# Side-chain changes in a minibinder against a bacterial iron transporter

The target was a bacterial iron transporter.

Target sequence: MTVLGDLDPGQRARVQHVRCEPRVRRRLLEMGLLPGTEIEVIRRAPMGDPIEVRLRGYSLSLRHAEAAGVEVSPRSESVRAGRPSTASPLPAE

Starting binder sequence: PSHFDSEEDIAEFLKRRIAGAVARVASPELRNAINGLAEDIAALLAEGDEGGERLAERVLDMAEREFRNNPAVMRALRVLRRATREAIRILRGQ

Folding the sequences together gives this model.
């Protein structure tokens, strides 16, 4: 099980659960961070906190504690038509 | 059920109601996400206020907008909305 707080910049994922404390859960759901949402981690501050994520049309900044409560399914980077066929499959993480 | 004792009771109620529609969603990842949505809605309803109920309806609106081009997911979301409204009625009666 992976949480949003474990992702690095450039990684994409789909939210599976928002298992935060009630006030944080309510706030994140209000902002549109809900199960099924595709997200991308844009950057992490130098200290690793906060984490900026992009949703469809906007960005959110999450503290590490908040991001630790957001369960995600990481998306492997898709191999597009035209990518070098000799590239080894990389661990997507 | 004539009442709910916990958030988990609400979540189980919702997940049971959507199980058939969820099973028709081809992606295991999306099936898990829809069940997660039901659990998060249950958490909102368990807070016992009208704000949680309104947010649950907004969450469903947002999810339907996200998945408007996926008929199987949309069907599951419509079932979930019906179940959510039924859960709200049960909660208001207790």
């Amino acid at each position: 099980m992976t949480v949003l707080g474990d992702l690095d910049p450039g990684q994409r994922a789909r939210v599976q659960h928002v298992r935060c404390e009630p006030r944080v859960r309510r706030r994140l759901l209000e902002m549109g961070l809900l199960p099924g949402t595709e997200i991308e981690v844009i950057r992490r501050a130098p200290m690793g906190d906060p984490i900026e994520v992009r949703l469809r049309g906007y960005s959110l900044s999450l503290r590490h504690a908040e991001a630790a409560g957001v369960e995600v399914s990481p998306r492997s980077e898709s191999v597009r038509a035209g990518r070098p066929s000799t590239a080894s499959p990389l661990p997507a993480e | 059920p004539s009442h709910f004792d916990s958030e988990e009771d609400i979540a189980e109620f919702l997940k049971r109601r959507i199980a058939g529609a969820v099973a028709r969603v081809a992606s295991p990842e999306l099936r898990n996400a829809i069940n997660g949505l039901a659990e998060d809605i249950a958490a909102l309803l368990a807070e016992g206020d009208e704000g949680g109920e309104r947010l649950a309806e907004r969450v469903l609106d947002m999810a339907e907008r996200e998945f408007r081009n996926n008929p199987a997911v949309m069907r599951a979301l419509r079932v979930l909305r019906r179940a959510t409204r039924e859960a709200i009625r049960i909660l208001r009666g207790q």

All structures and binding outcomes described here were computed, and none was measured.

## Candidate 1: Leu55 to Trp

Binder Leu55, in helix 3, lay against the target's helical residues Arg26, Leu29 and Glu30. With Trp in its place, the modelled interface deteriorated sharply. Trp kept only the Glu30 contact, although binder Val59 now reached target Leu34. The indole was probably too bulky for this site, and the starting design remained the current lead.

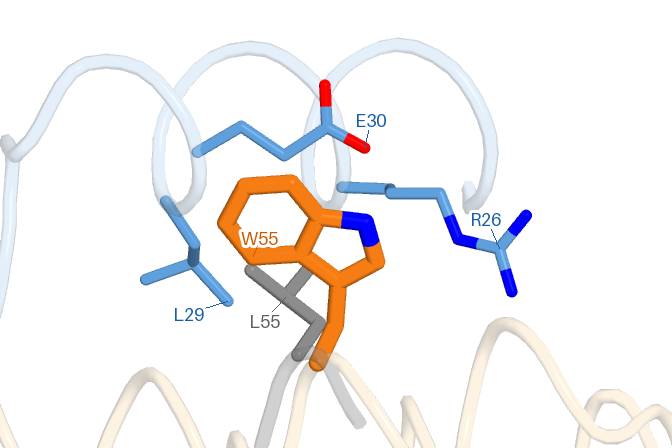
Leu55 to Trp beside target Arg26, Leu29 and Glu30, with the old side chain gray, the new one orange and target residues blue. These views use one predicted model apiece and draw its polar contacts as dashes; some don't hold up in repeat predictions, and the text doesn't count them.

## Candidate 2: Asn32 to Asp

In helix 2, binder Asn32 hydrogen-bonded to Gln16 on a target strand. The Asp variant ranked better and became the current lead. Asp kept that bond while also packing against and hydrogen-bonding to target His17, and binder Asp40 gained a salt bridge to target Arg25. A carboxylate, similar in size to the amide but a stronger hydrogen-bond acceptor, plausibly suited this polar pair.

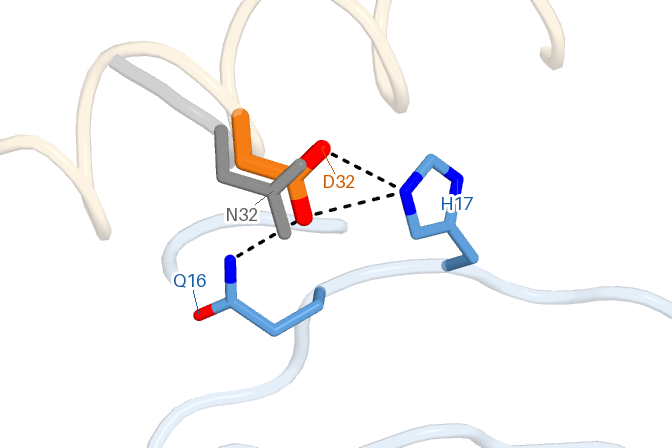
Asn32 to Asp, with target Gln16 and His17.

## Candidate 3: Asp32 to His

Binder Asp32, hydrogen-bonded to target Gln16 and His17, was next replaced by His. This was predicted to weaken binding and was not kept. His merely rested against Gln16, and binder Glu7 and Asp40 lost their salt bridges to target Arg25. The ring apparently could not reproduce the carboxylate's hydrogen bonds.

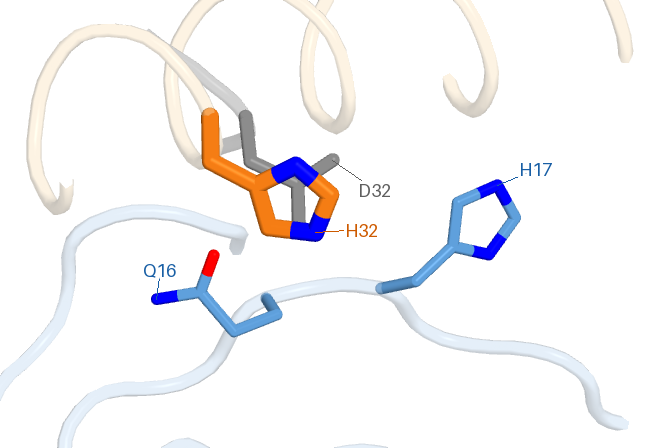
Asp32 to His, with target Gln16 and His17.

## Candidate 4: Leu55 to Phe

In the current lead, binder Leu55 touched target Glu30. Phe at this position underperformed badly in silico and was discarded. The ring reached target Arg26, Leu29 and Glu30, but binder Asp32 lost target His17 and binder Asp40 lost target Pro35. As with Trp, aromatic bulk seemed to fit poorly, here perhaps by displacing helix 2.

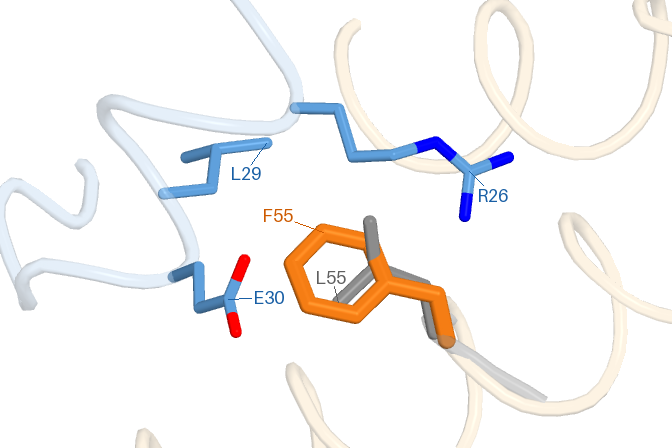
Leu55 to Phe near target Arg26, Leu29 and Glu30, with the old binder overlaid on the new pose.

## Candidate 5: Leu37 to Phe

Binder Leu37, in helix 2, packed against Pro35 in a target loop. Changing it to Phe gave a candidate that ranked far worse, so Leu stayed. Phe still touched Pro35, and binder Val59 gained target Leu29. These contacts did not explain the drop.

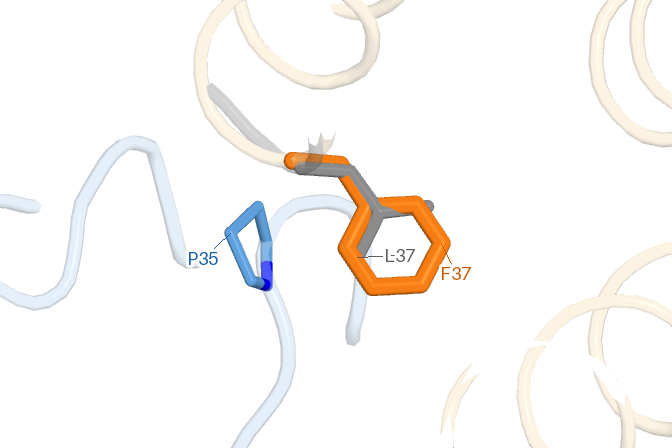
Leu37 to Phe near target Pro35, with the old binder overlaid on the new pose.

## Candidate 6: Glu47 to Trp

Binder Glu47, in helix 2, formed a salt bridge with target Arg26. Trp left the ranking about the same and was not adopted. It lay against target Pro22, Arg23 and Arg26, and binder Leu44 also met Arg26. Packing of the broad ring may have offset the lost charge pair.

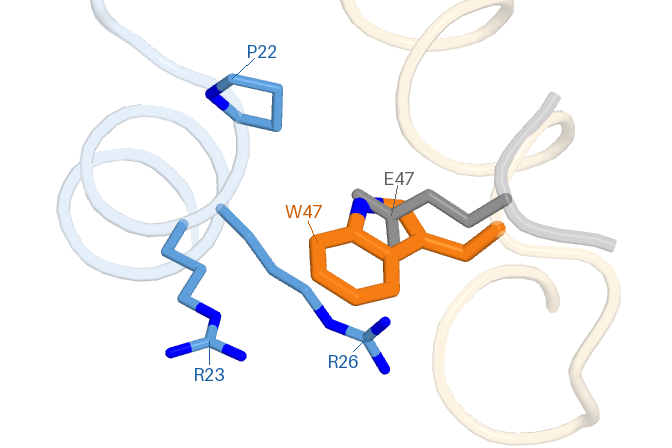
Glu47 to Trp, with target Pro22, Arg23 and Arg26.

## Candidate 7: Leu44 to Phe

Binder Leu44, in helix 2, made a hydrophobic contact with target Leu29. Substituting Phe was predicted to weaken binding greatly, and the current lead stood. Phe touched target Arg26 as well as Leu29, but binder Glu39 lost its hydrogen bond to target His17 and its salt bridge to target Arg19. The larger side chain may have levered the helix away from these polar partners.

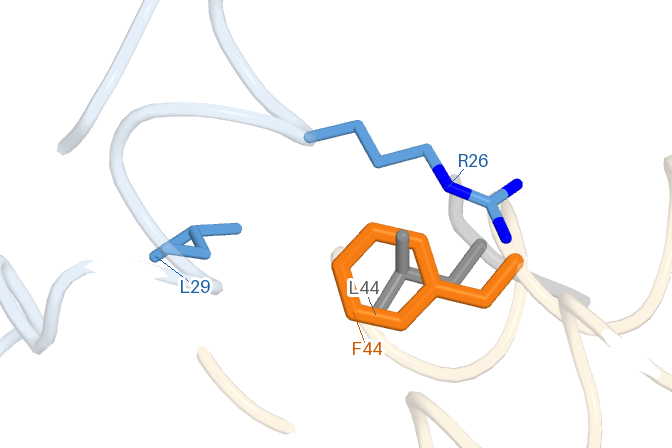
Leu44 to Phe, with target Arg26 and Leu29.

## Candidate 8: Glu66 to Gln

Binder Glu66, in helix 3, was salt-bridged to Arg56 in a target loop. On changing it to Gln, the modelled interface deteriorated severely, so Glu was retained. Gln hydrogen-bonded instead to target Thr37 and the backbone of target Gly36, while binder Asp32 lost its bond to target His17. Since Gln and Glu are nearly the same size, the missing charge was the likely cause.

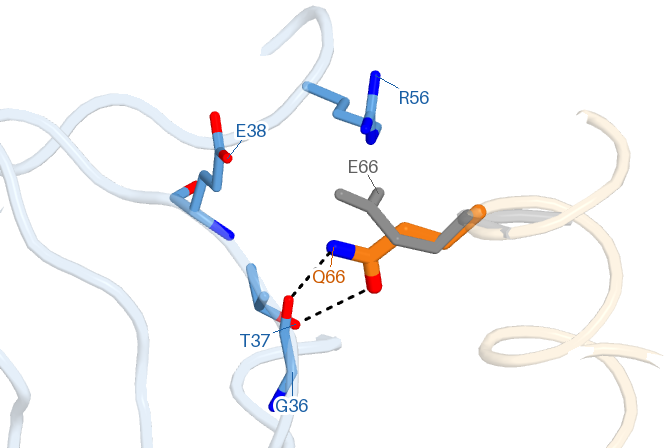
Glu66 to Gln near target Gly36, Thr37, Glu38 and Arg56, with the old binder overlaid on the new pose.

## Candidate 9: Asp32 to Gly

This change removed the binder side chain that hydrogen-bonded to target Gln16 and His17. The candidate ranked worse and was set aside. Gly scarcely reached either residue, and the salt bridge from binder Asp40 to target Arg25 disappeared. Together with the His result, this suggested that Asp's hydrogen bonds mattered, though Gly may also have loosened the helix.

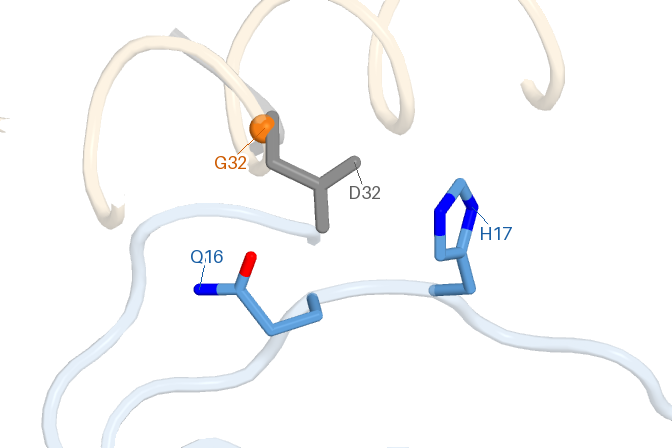
Asp32 to Gly, with target Gln16 and His17.

## Candidate 10: Val59 to Tyr

Binder Val59, in helix 3, sat against Leu34 in a target loop. The Tyr variant underperformed by a wide margin in silico and was dropped. Its placement on the target was too uncertain for contacts to be assigned. One possibility was that the space occupied by a compact valine could not hold a phenol ring.

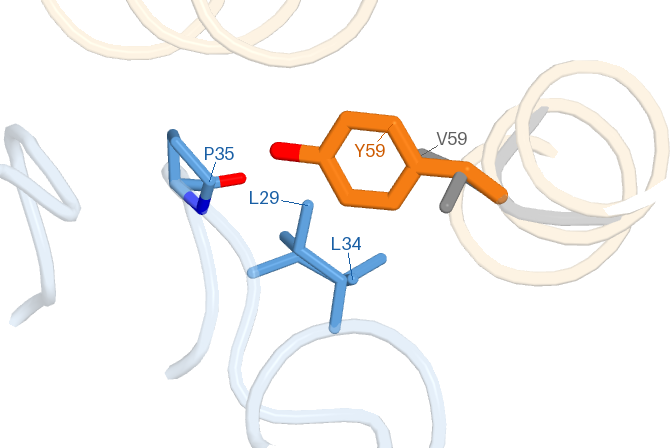
Val59 to Tyr near target Leu29, Leu34 and Pro35, with the variant superimposed on the earlier design's pose.

## Candidate 11: Ala43 to Lys

Binder Ala43, in helix 2, lay against target Arg25. With Lys there, the modelled interface deteriorated, and the change was not carried forward. Lys kept the contact but brought a positive charge close to the arginine, which lost its salt bridge to binder Glu7. Charge repulsion was the probable reason.

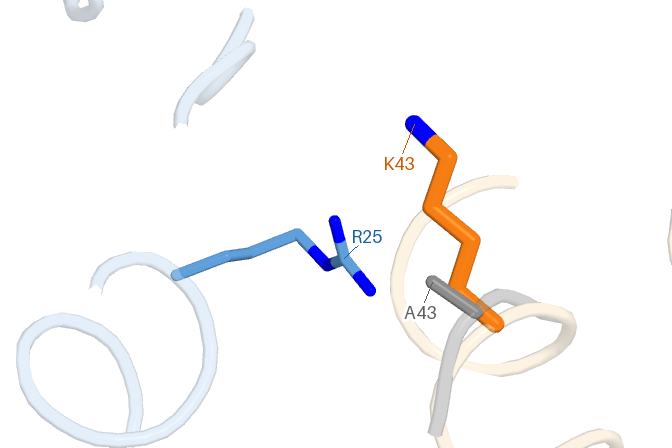
Ala43 to Lys, with target Arg25.

## Candidate 12: Ala63 to Gln

Binder Ala63, in helix 3, only grazed target Leu34. Its replacement by Gln was predicted to strengthen binding, and this candidate became the current lead. Gln packed against Leu34 and hydrogen-bonded to target Arg56 and the backbone of target Pro35. The longer side chain apparently filled unused space and brought its amide within reach of polar partners.

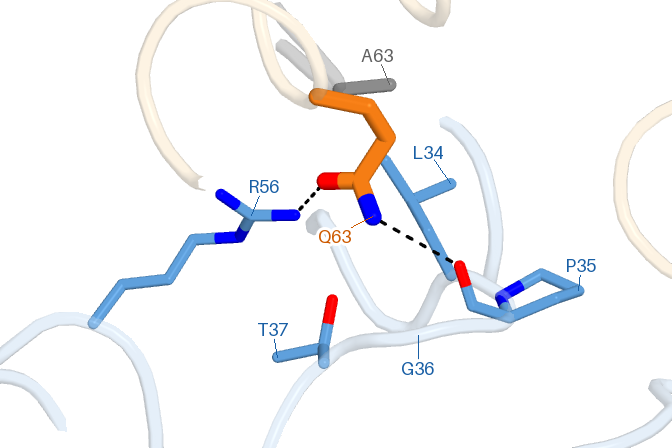
Ala63 to Gln, with target Leu34, Pro35, Gly36, Thr37 and Arg56.

## Candidate 13: Asp40 to Ser

In the current lead, binder Asp40 in helix 2 touched target Leu29 and Pro35 but no longer paired with target Arg25. Ser outperformed it in silico and was carried forward. Both contacts persisted, while binder Ala33 lost target Pro35 and binder Leu44 lost target Arg26. Contacts alone did not explain the gain, but a small neutral residue may have been easier to bury on this nonpolar surface than an unpaired carboxylate.

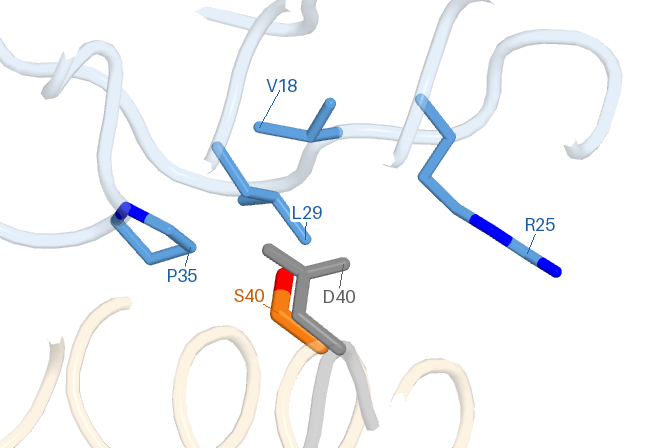
Asp40 to Ser, with target Val18, Arg25, Leu29 and Pro35.

## Candidate 14: Glu29 to Leu

Binder Glu29, in helix 2, formed a salt bridge with target Arg14 and hydrogen bonds with target Ser73 and, through the backbone, Gln16. Changing it to Leu had little effect on predicted binding, and Glu stayed. Leu kept the backbone bond and touched Ser73 but lost Arg14. The side chain's polar contacts therefore seemed dispensable, perhaps because they were exposed to solvent.

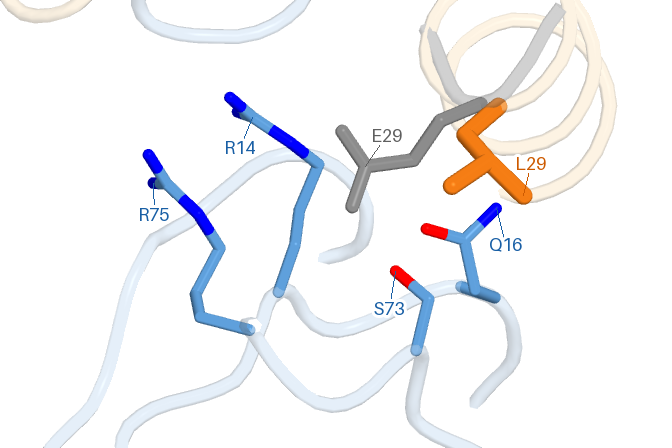
Glu29 to Leu, with target Arg14, Gln16, Ser73 and Arg75.

## Candidate 15: Phe67 to Met

Binder Phe67, in helix 3, covered target Gly36. The Met variant ranked about level with the current lead and did not replace it. Met covered the same glycine, although binder Met62 lost target Gly32. Nonpolar contact apparently sufficed here without an aromatic ring.

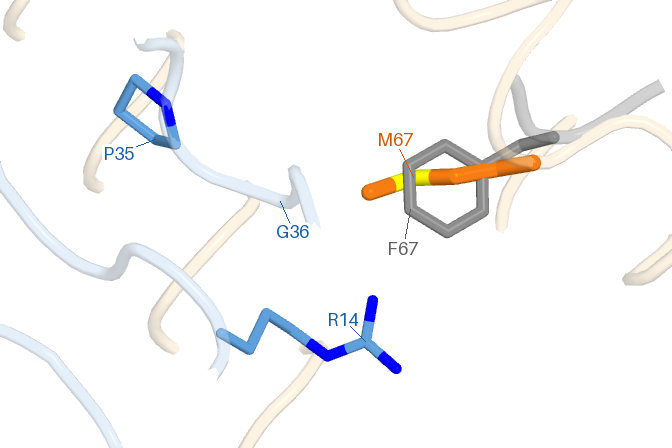
Phe67 to Met, with target Arg14, Pro35 and Gly36.

## Candidate 16: Glu47 to Phe

Binder Glu47 lay along target Arg26 and formed a salt bridge with it. With Phe, the modelled interface neither improved nor deteriorated appreciably, so Glu was kept. Phe rested on target Pro22 and Arg26. As with Trp, ring packing seemed to compensate for the salt bridge.

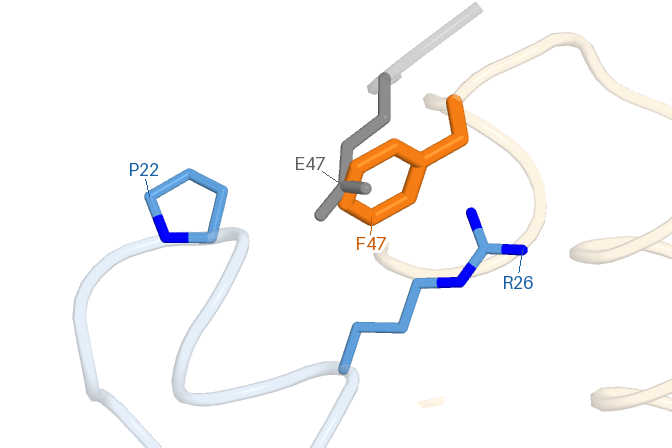
Glu47 to Phe, with target Pro22 and Arg26.

## The final design

The best design was candidate 13, which combined Asn32 to Asp, Ala63 to Gln and Asp40 to Ser. It ranked far better than the starting design, and its interface was predicted with confidence.

Final binder sequence: PSHFDSEEDIAEFLKRRIAGAVARVASPELRDAINGLAESIAALLAEGDEGGERLAERVLDMQEREFRNNPAVMRALRVLRRATREAIRILRGQ

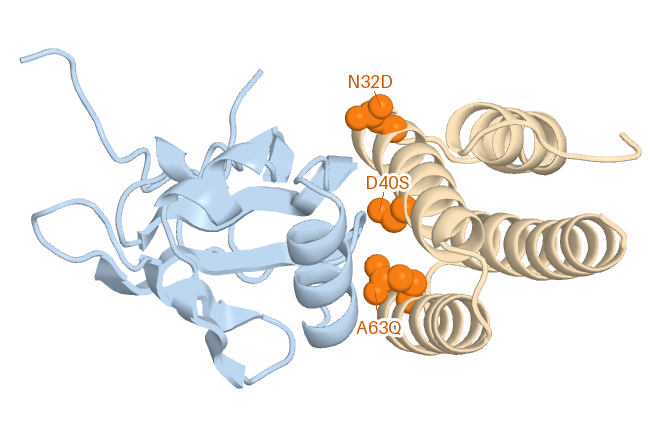
The final complex, with the target pale blue, the binder pale orange and side chains that differ from the start as orange spheres.

## What the predictions favored for this target

Binder helices 2 and 3 carried most of the interface. Against the target's nonpolar patch of Leu29, Leu34 and Pro35 and the adjoining Glu30, the predictions favored aliphatic side chains: binder Leu37, Leu44, Leu55 and Val59. On the same patch, small neutral Ser was preferred to Asp at binder position 40.

Around this patch, they favored well-matched polar groups: binder Asp32 for target Gln16 and His17, binder Gln63 for the target's Pro35 backbone and Arg56, and a negative charge at binder position 66, also for Arg56. Binder Glu7, Glu39 and Asp49 paired with target Arg25, Arg19 and Arg26, respectively, but were never varied. Binder positions 29, 47 and 67 tolerated the hydrophobic replacements tried, without clear benefit.

The predictions argued against aromatic rings at binder positions 37, 44, 55 and 59, His or Gly at 32, loss of the charge at 66, and Lys in place of the small Ala43 facing target Arg25.